The starting design is a 91-residue helical minibinder that sits against a Malassezia protein, the IMS import disulfide relay-system CHCH-CHCH-like Cx9C domain-containing protein.

Target sequence: MEPLMESVGKQCQDQLAVFQRCIYVHRNDPASCTQPQQELAKCASNAVPMLQTIKRTCGHLIREYDQCLAANKDASSDELAVQCTSKLRALAECAEAVKLNSQTA

Starting binder: NSFIEFLINFIGLFISEHGELATKILKAAVKGDPKKDIEELLEEFKEANKENPTAAKELRKIVKLLQRAKSEEEKAKVLEEAGIAFLLRML

Binder helix 1 lies along the target from Met5 to Ile23, helix 4 covers the region from Tyr65 to Ala81, and helix 5 spans target Met5, Tyr65 and Ala92. Every structure and binding effect described here is computed, not measured. Each variant is made from the current lead, initially the starting design.

## Glu58→Trp and Leu88→Gln

Binder Glu58 hydrogen-bonds to target Tyr65, while binder Leu88 nestles among target Ile54, Ile62 and Leu91. When both swaps are applied, binding should weaken sharply. No reliable pose emerges. Losing the hydrogen bond or burying a polar amide could each be responsible.

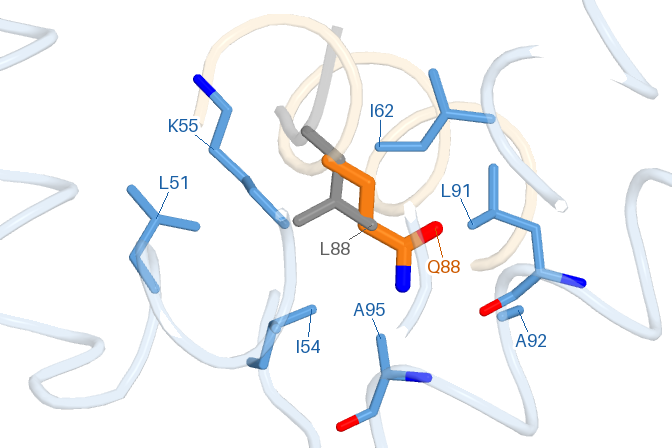
Leu88→Gln laid onto the earlier pose near target Ile54, Ile62 and Leu91, with the old side chain gray, the new one orange and target residues blue. Dashes in these pictures mark polar contacts in a single prediction; the description keeps to bonds found in a majority of the models.

## Lys57→Arg and Arg89→Phe

Binder Lys57 touches target Lys73, and binder Arg89 rests on target Tyr65 while forming a salt bridge with Asp66. The pair is predicted to be strongly affinity-reducing. The binder cannot be placed with confidence, and the lost salt bridge seems a likelier cause than the conservative swap at 57.

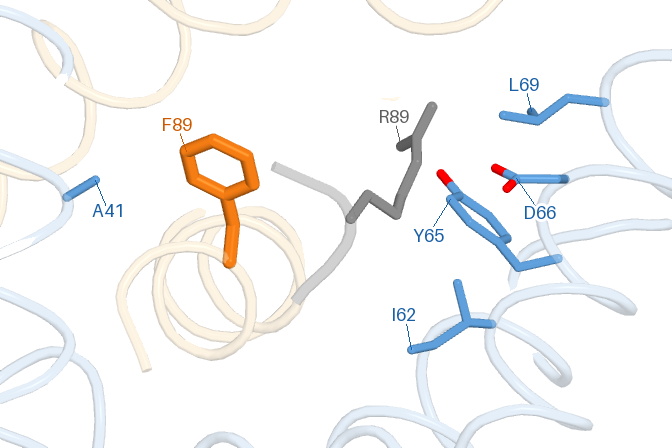
Arg89→Phe laid onto the earlier pose beside target Tyr65 and Asp66.

## Glu81→Ala

Glu81, on binder helix 5, contacts target Leu88 and Ala92 and pairs with target Arg89. With alanine, the binder is expected to bind about as before. The short side chain only grazes target Leu88, suggesting that this salt bridge is dispensable.

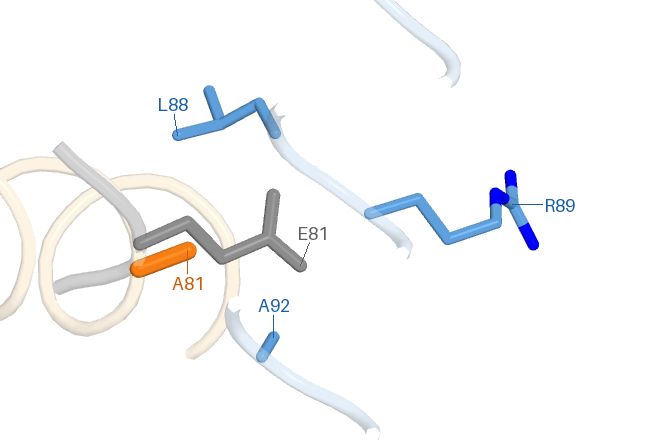
Glu81→Ala beside target Leu88, Arg89 and Ala92.

## Asn9→Ser and Arg89→Ala

Binder Asn9 hydrogen-bonds to target Gln20, and binder Arg89 pairs with target Asp66. Relative to the current lead, predicted binding deteriorates greatly. No dependable pose remains. Both variants lacking this arginine fare badly, which implicates it, though neither isolates it.

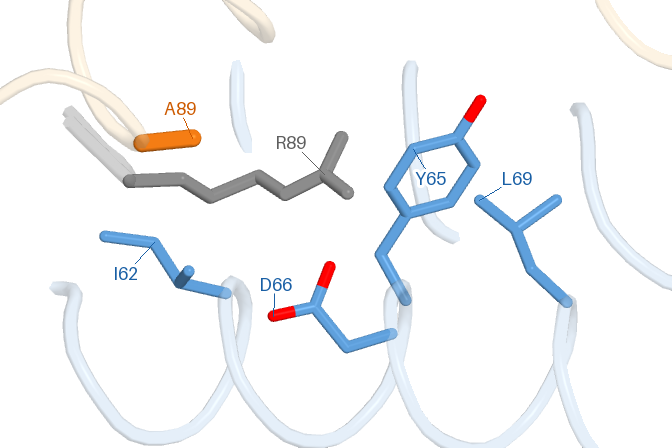
Arg89→Ala near target Ile62, Tyr65 and Asp66.

## Glu81→Tyr and Gly83→Trp

On helix 5, binder Glu81 pairs with target Arg89, and binder Gly83 just brushes target Met5. Calculations indicate that these swaps strongly disfavor complex formation. The pose is uncertain, but two new aromatic side chains may crowd the helix, particularly where glycine leaves little room.

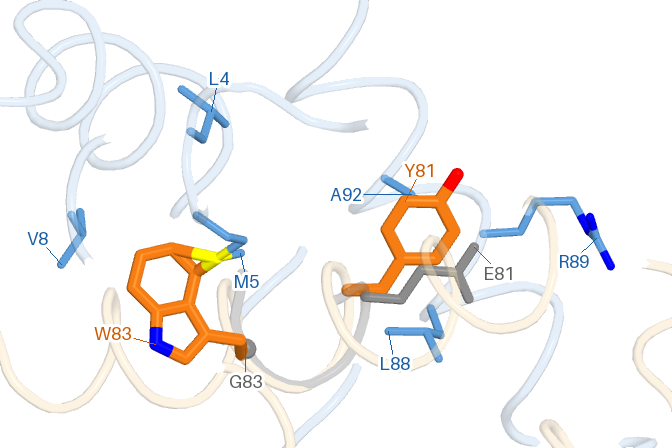
Glu81→Tyr and Gly83→Trp with target Met5, Leu88 and Arg89.

## Phe6→Trp and Glu17→Ala

Binder Phe6 lies against target Val8, Gly9, Gln13 and Leu16, while binder loop residue Glu17 skims target Pro30. With both swaps, binding should persist essentially unchanged. Tryptophan keeps those partners and adds target Met5, and alanine makes no lasting contact. The patch apparently accepts either aromatic ring.

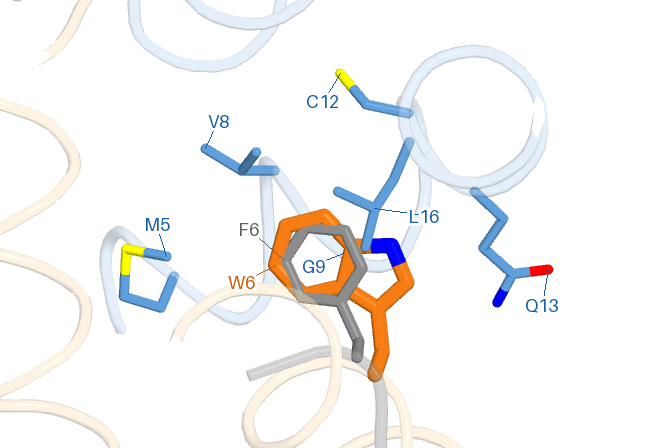
Phe6→Trp against target Met5, Val8, Gly9, Gln13 and Leu16.

## Glu17→Ala and Glu80→Lys

Binder Glu17 hardly reaches the target, whereas binder Glu80 touches target Pro3 and Met5, close to the like-charged Glu96. The computed effect is strongly affinity-reducing, with no trustworthy pose. Since Glu17→Ala is tolerated in the previous variant, suspicion falls on the lysine, despite its seemingly complementary charge.

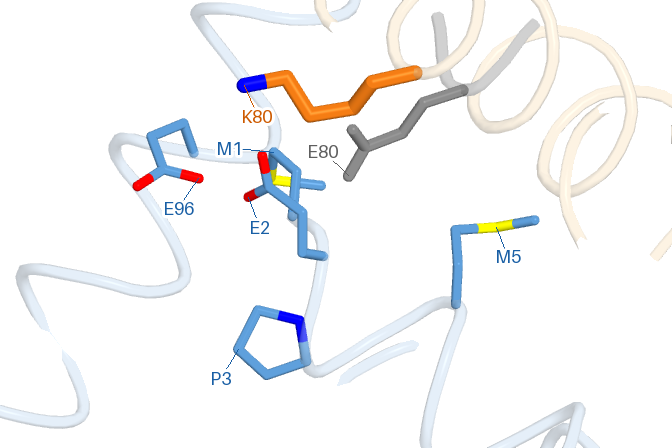
Glu80→Lys near target Pro3, Met5 and Glu96.

## Phe3→Ile and Glu80→Asn

Binder Phe3 covers target Met5 and Glu6, and binder Glu80 meets target Pro3 and Met5. After these swaps, the binder is predicted to bind more readily, and this variant becomes the current lead. Binder Ile3 retains target Glu6, while binder Asn80 hydrogen-bonds to the backbone of target Met5. A neutral amide may suit this acidic neighborhood, but neither swap can be credited alone.

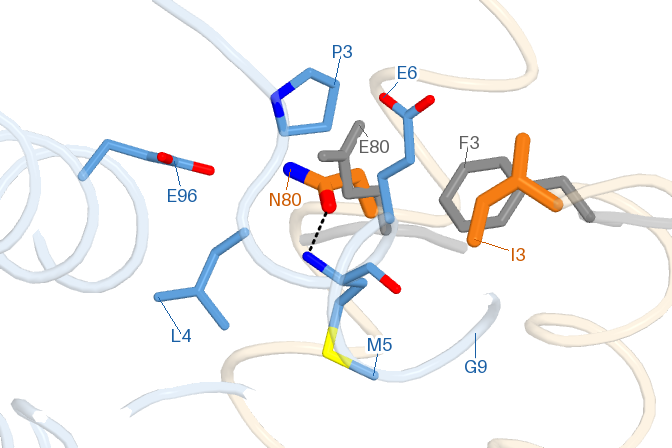
Phe3→Ile and Glu80→Asn around target Met5, Glu6 and Glu96.

## Phe6→Glu

Phe6, on binder helix 1, spans target Val8, Gly9, Gln13 and Leu16. Against the current lead, modelled binding deteriorates severely. No convincing pose is found, probably because a carboxylate is costly to bury and cannot replace a ring on this largely nonpolar patch.

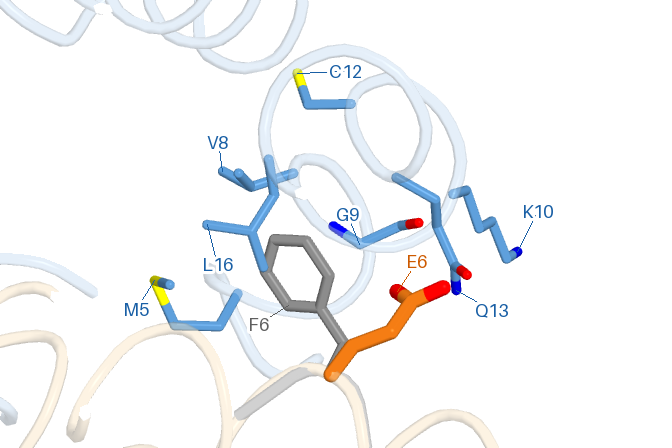
Phe6→Glu laid onto the earlier pose by target Val8, Gly9, Gln13 and Leu16.

## His18→Asn and Leu65→Thr

Binder His18, in a loop, has no regular partner, and binder Leu65 touches target Thr85. Calculations indicate that the pair is roughly neutral toward complex formation. Neither new residue steadily contacts the target, so both positions appear peripheral.

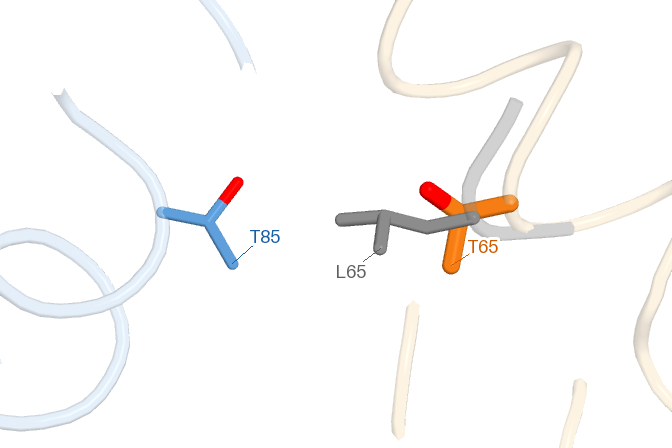
Leu65→Thr beside target Thr85.

## Glu20→Leu

Glu20, on binder helix 2, leans on target Tyr24. When leucine replaces it, binding should stay about the same. Leucine additionally reaches target Ile23 and Arg27, but binder Asn80 loses its hydrogen bond to target Met5. The gains and losses may cancel.

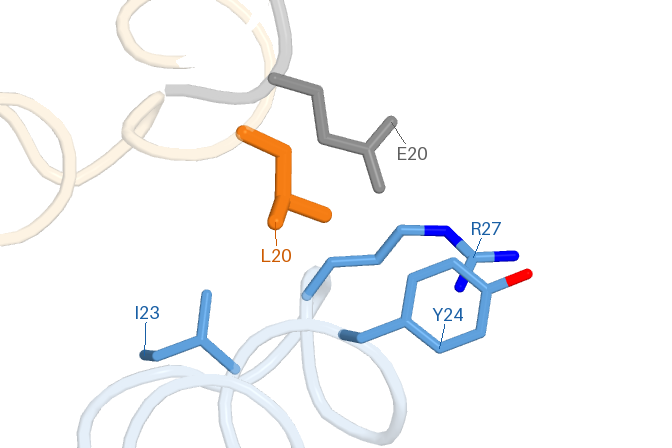
Glu20→Leu with target Ile23, Tyr24 and Arg27.

## Phe14→Arg and Glu17→Gln

Binder Phe14 meets target Phe19 and Leu40, while binder Glu17 has no steady partner in the current lead. The swaps are predicted to be affinity-neutral. Arginine only brushes target Phe19 and Gln37, and glutamine settles on target Pro30. This ring may matter little, or the loop contact may compensate.

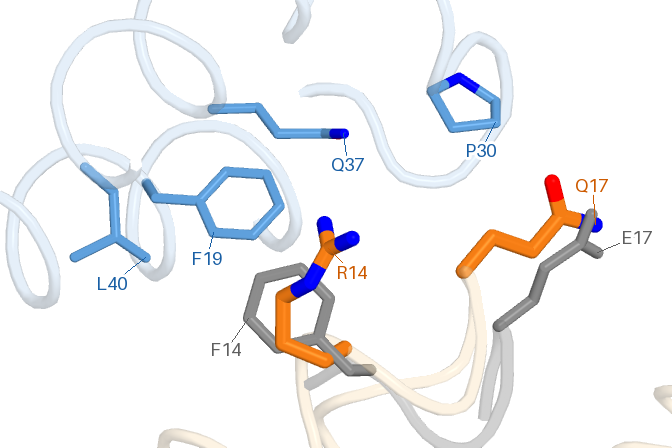
Phe14→Arg and Glu17→Gln near target Phe19, Pro30, Gln37 and Leu40.

## Phe10→Val and Ala85→Val

Binder Phe10 bridges target Met5 and Leu16, and binder Ala85 touches target Tyr65. With two valines, the binder is expected to bind less readily. Binder Val10 loses target Met5, while binder Val85 adds target Leu88 and Leu91. Either a gap at 10 or crowding at 85 could explain the decline.

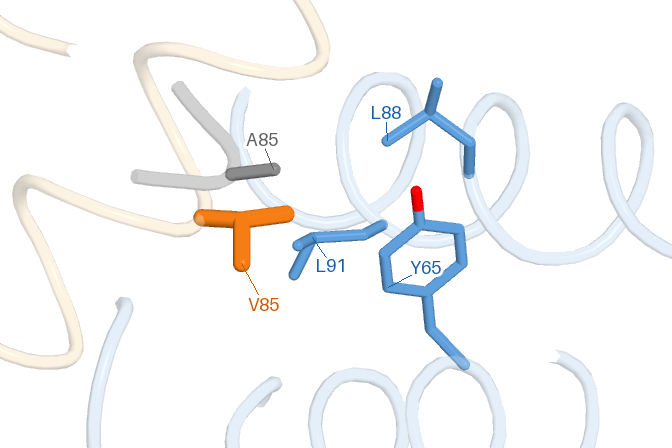
Ala85→Val against target Tyr65, Leu88 and Leu91.

## Asn80→Ile

Binder Asn80 rests on target Met5 and hydrogen-bonds to its backbone. Compared with the current lead, predicted binding deteriorates sharply, leaving no reliable pose. A branched, nonpolar side chain probably fits poorly beside backbone polar groups and acidic residues.

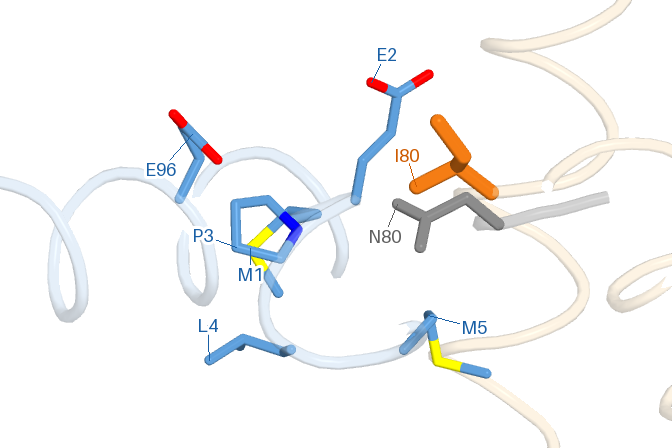
Asn80→Ile near target Pro3, Met5 and Glu96.

## Lys61→Leu

Lys61, on binder helix 4, hydrogen-bonds to target Tyr65 and lies against its ring, along with target Leu80 and Ala81. Calculations indicate that leucine strongly favors complex formation, and this variant becomes the current lead. Leucine keeps target Tyr65 and Ala81, and binder Lys57 gains hydrogen bonds to the target backbone. The likely benefit is filling a mostly hydrophobic site without stripping water from a charge.

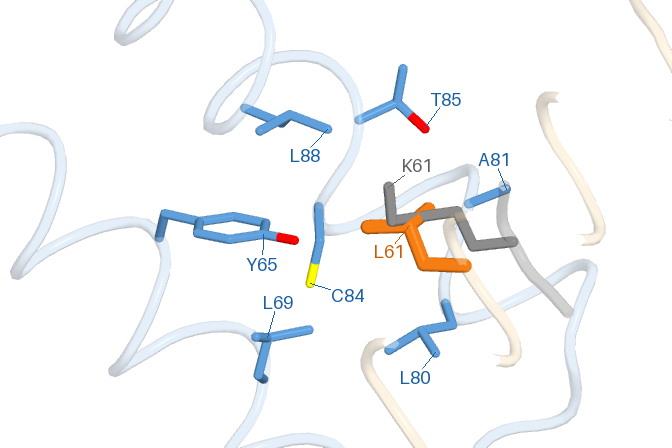
Lys61→Leu among target Tyr65, Leu80 and Ala81.

## Asn9→Gln and Leu61→Ile

Binder Asn9 hydrogen-bonds to target Gln20, and binder Leu61 contacts target Tyr65 and Ala81. When both are swapped, binding should weaken. Glutamine loses the hydrogen bond, and isoleucine loses target Tyr65. Both swaps conserve chemistry, so length or branching seems to matter at one site or both.

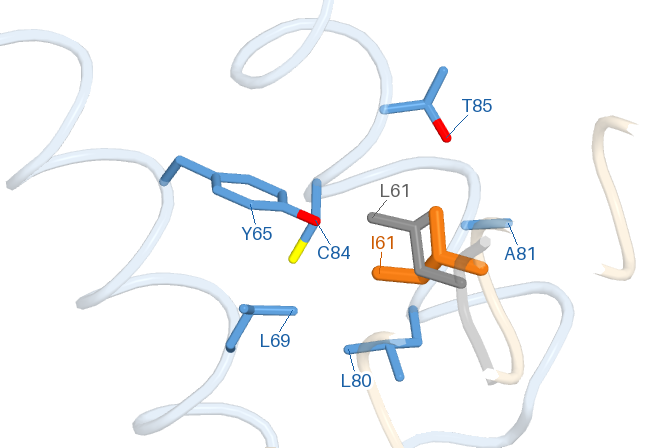
Leu61→Ile near target Tyr65, Leu80 and Ala81.

## Leu61→Trp

Binder Leu61 again starts against target Tyr65 and Ala81. This swap is computed to be strongly affinity-reducing. Yet tryptophan also reaches target Leu80, Cys84 and Leu88 and hydrogen-bonds to Thr85, so its own contacts do not explain the result. Its bulk may displace helix 4, where binder Thr54 loses its contact with target Leu69 and binder Lys57 its hydrogen bond to that residue.

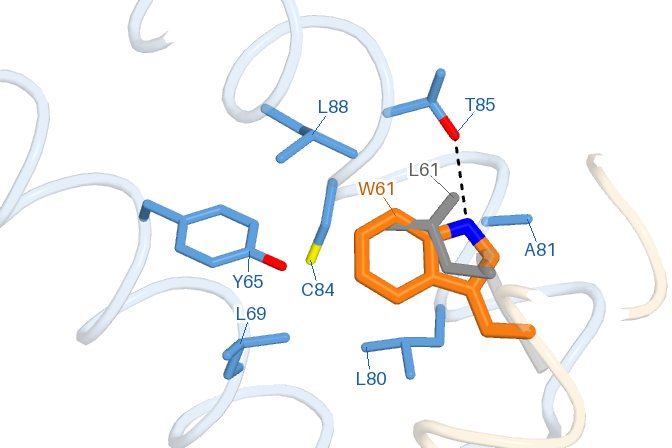
Leu61→Trp with target Tyr65, Leu80, Cys84, Thr85 and Leu88.

## Lys57→Thr and Leu91→Gln

Binder Lys57 hydrogen-bonds to the backbone of target Leu69, Ala70 and Asn72. The binder's terminal Leu91 touches target Ala41 and Leu51 and makes a backbone hydrogen bond to Lys55. With both swaps, the binder is predicted to bind more readily, giving a new current lead. Threonine sits against target Leu69, Lys73 and Leu80, glutamine makes only glancing contact, and binder Arg60 gains a hydrogen bond to the backbone of target Lys73. Helix 4 may seat better, though the two contributions cannot be separated.

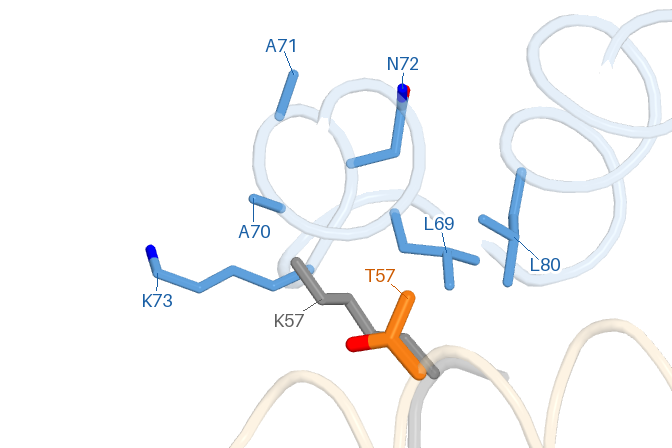
Lys57→Thr beside target Leu69, Lys73 and Leu80.

## Thr23→Ile and Asn80→Glu

Binder Thr23, on helix 2, has no steady contact, while binder Asn80 now hydrogen-bonds to target Glu96 and the Met5 backbone. Relative to the current lead, predicted binding persists about unchanged. Isoleucine grazes target Gln20, and glutamate gives up both bonds and sits near the like-charged target Glu6. The contacts do not explain this tolerance, which cautions against crediting asparagine alone for the earlier gain.

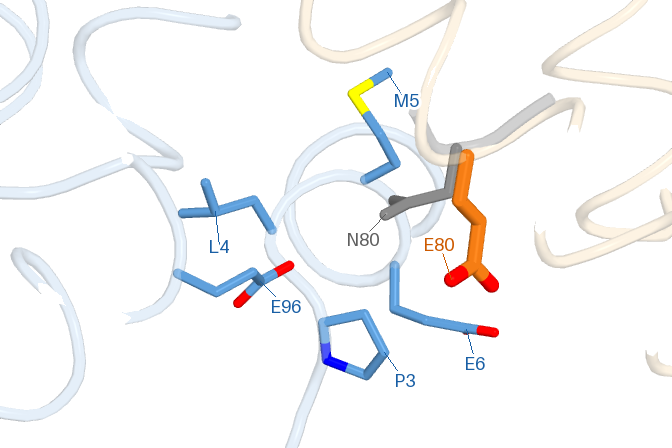
Asn80→Glu near target Met5, Glu6 and Glu96.

## The final design and the target's preferences

The best design carries Phe3→Ile, Lys57→Thr, Lys61→Leu, Glu80→Asn and Leu91→Gln. It has a confidently modelled interface and is predicted to bind far better than the start.

Final binder: NSIIEFLINFIGLFISEHGELATKILKAAVKGDPKKDIEELLEEFKEANKENPTAATELRLIVKLLQRAKSEEEKAKVLNEAGIAFLLRMQ

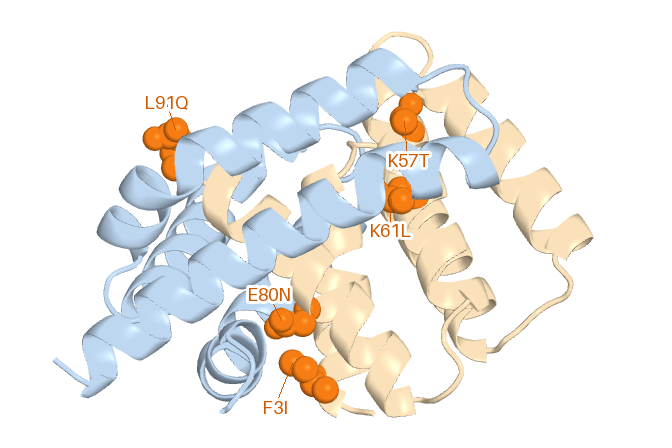
The final complex, with the target pale blue, the binder pale orange and side chains that differ from the start as orange spheres.

The predictions most clearly favor leucine at binder position 61, against target Tyr65 and Ala81, over charged lysine or bulky tryptophan. They also favor an aromatic ring at binder position 6, where glutamate is heavily penalized. At binder position 80, they accept asparagine or glutamate but disfavor isoleucine and probably lysine.

Paired swaps give less certain support for keeping binder Asn9 and Glu58 as hydrogen-bond partners, Phe10 and Leu88 as hydrophobic anchors, small residues at 83 and 85, and Arg89 opposite target Asp66. Binder Ile3, Thr57 and Gln91 are likewise favored only as members of pairs, while positions 14, 17, 18, 20, 23 and 65 tolerate the changes tried, and 81 accepts alanine. Overall, the predictions favor side chains matched to their site in size and polarity, and they argue against burying charge or adding bulk merely to touch more of the target.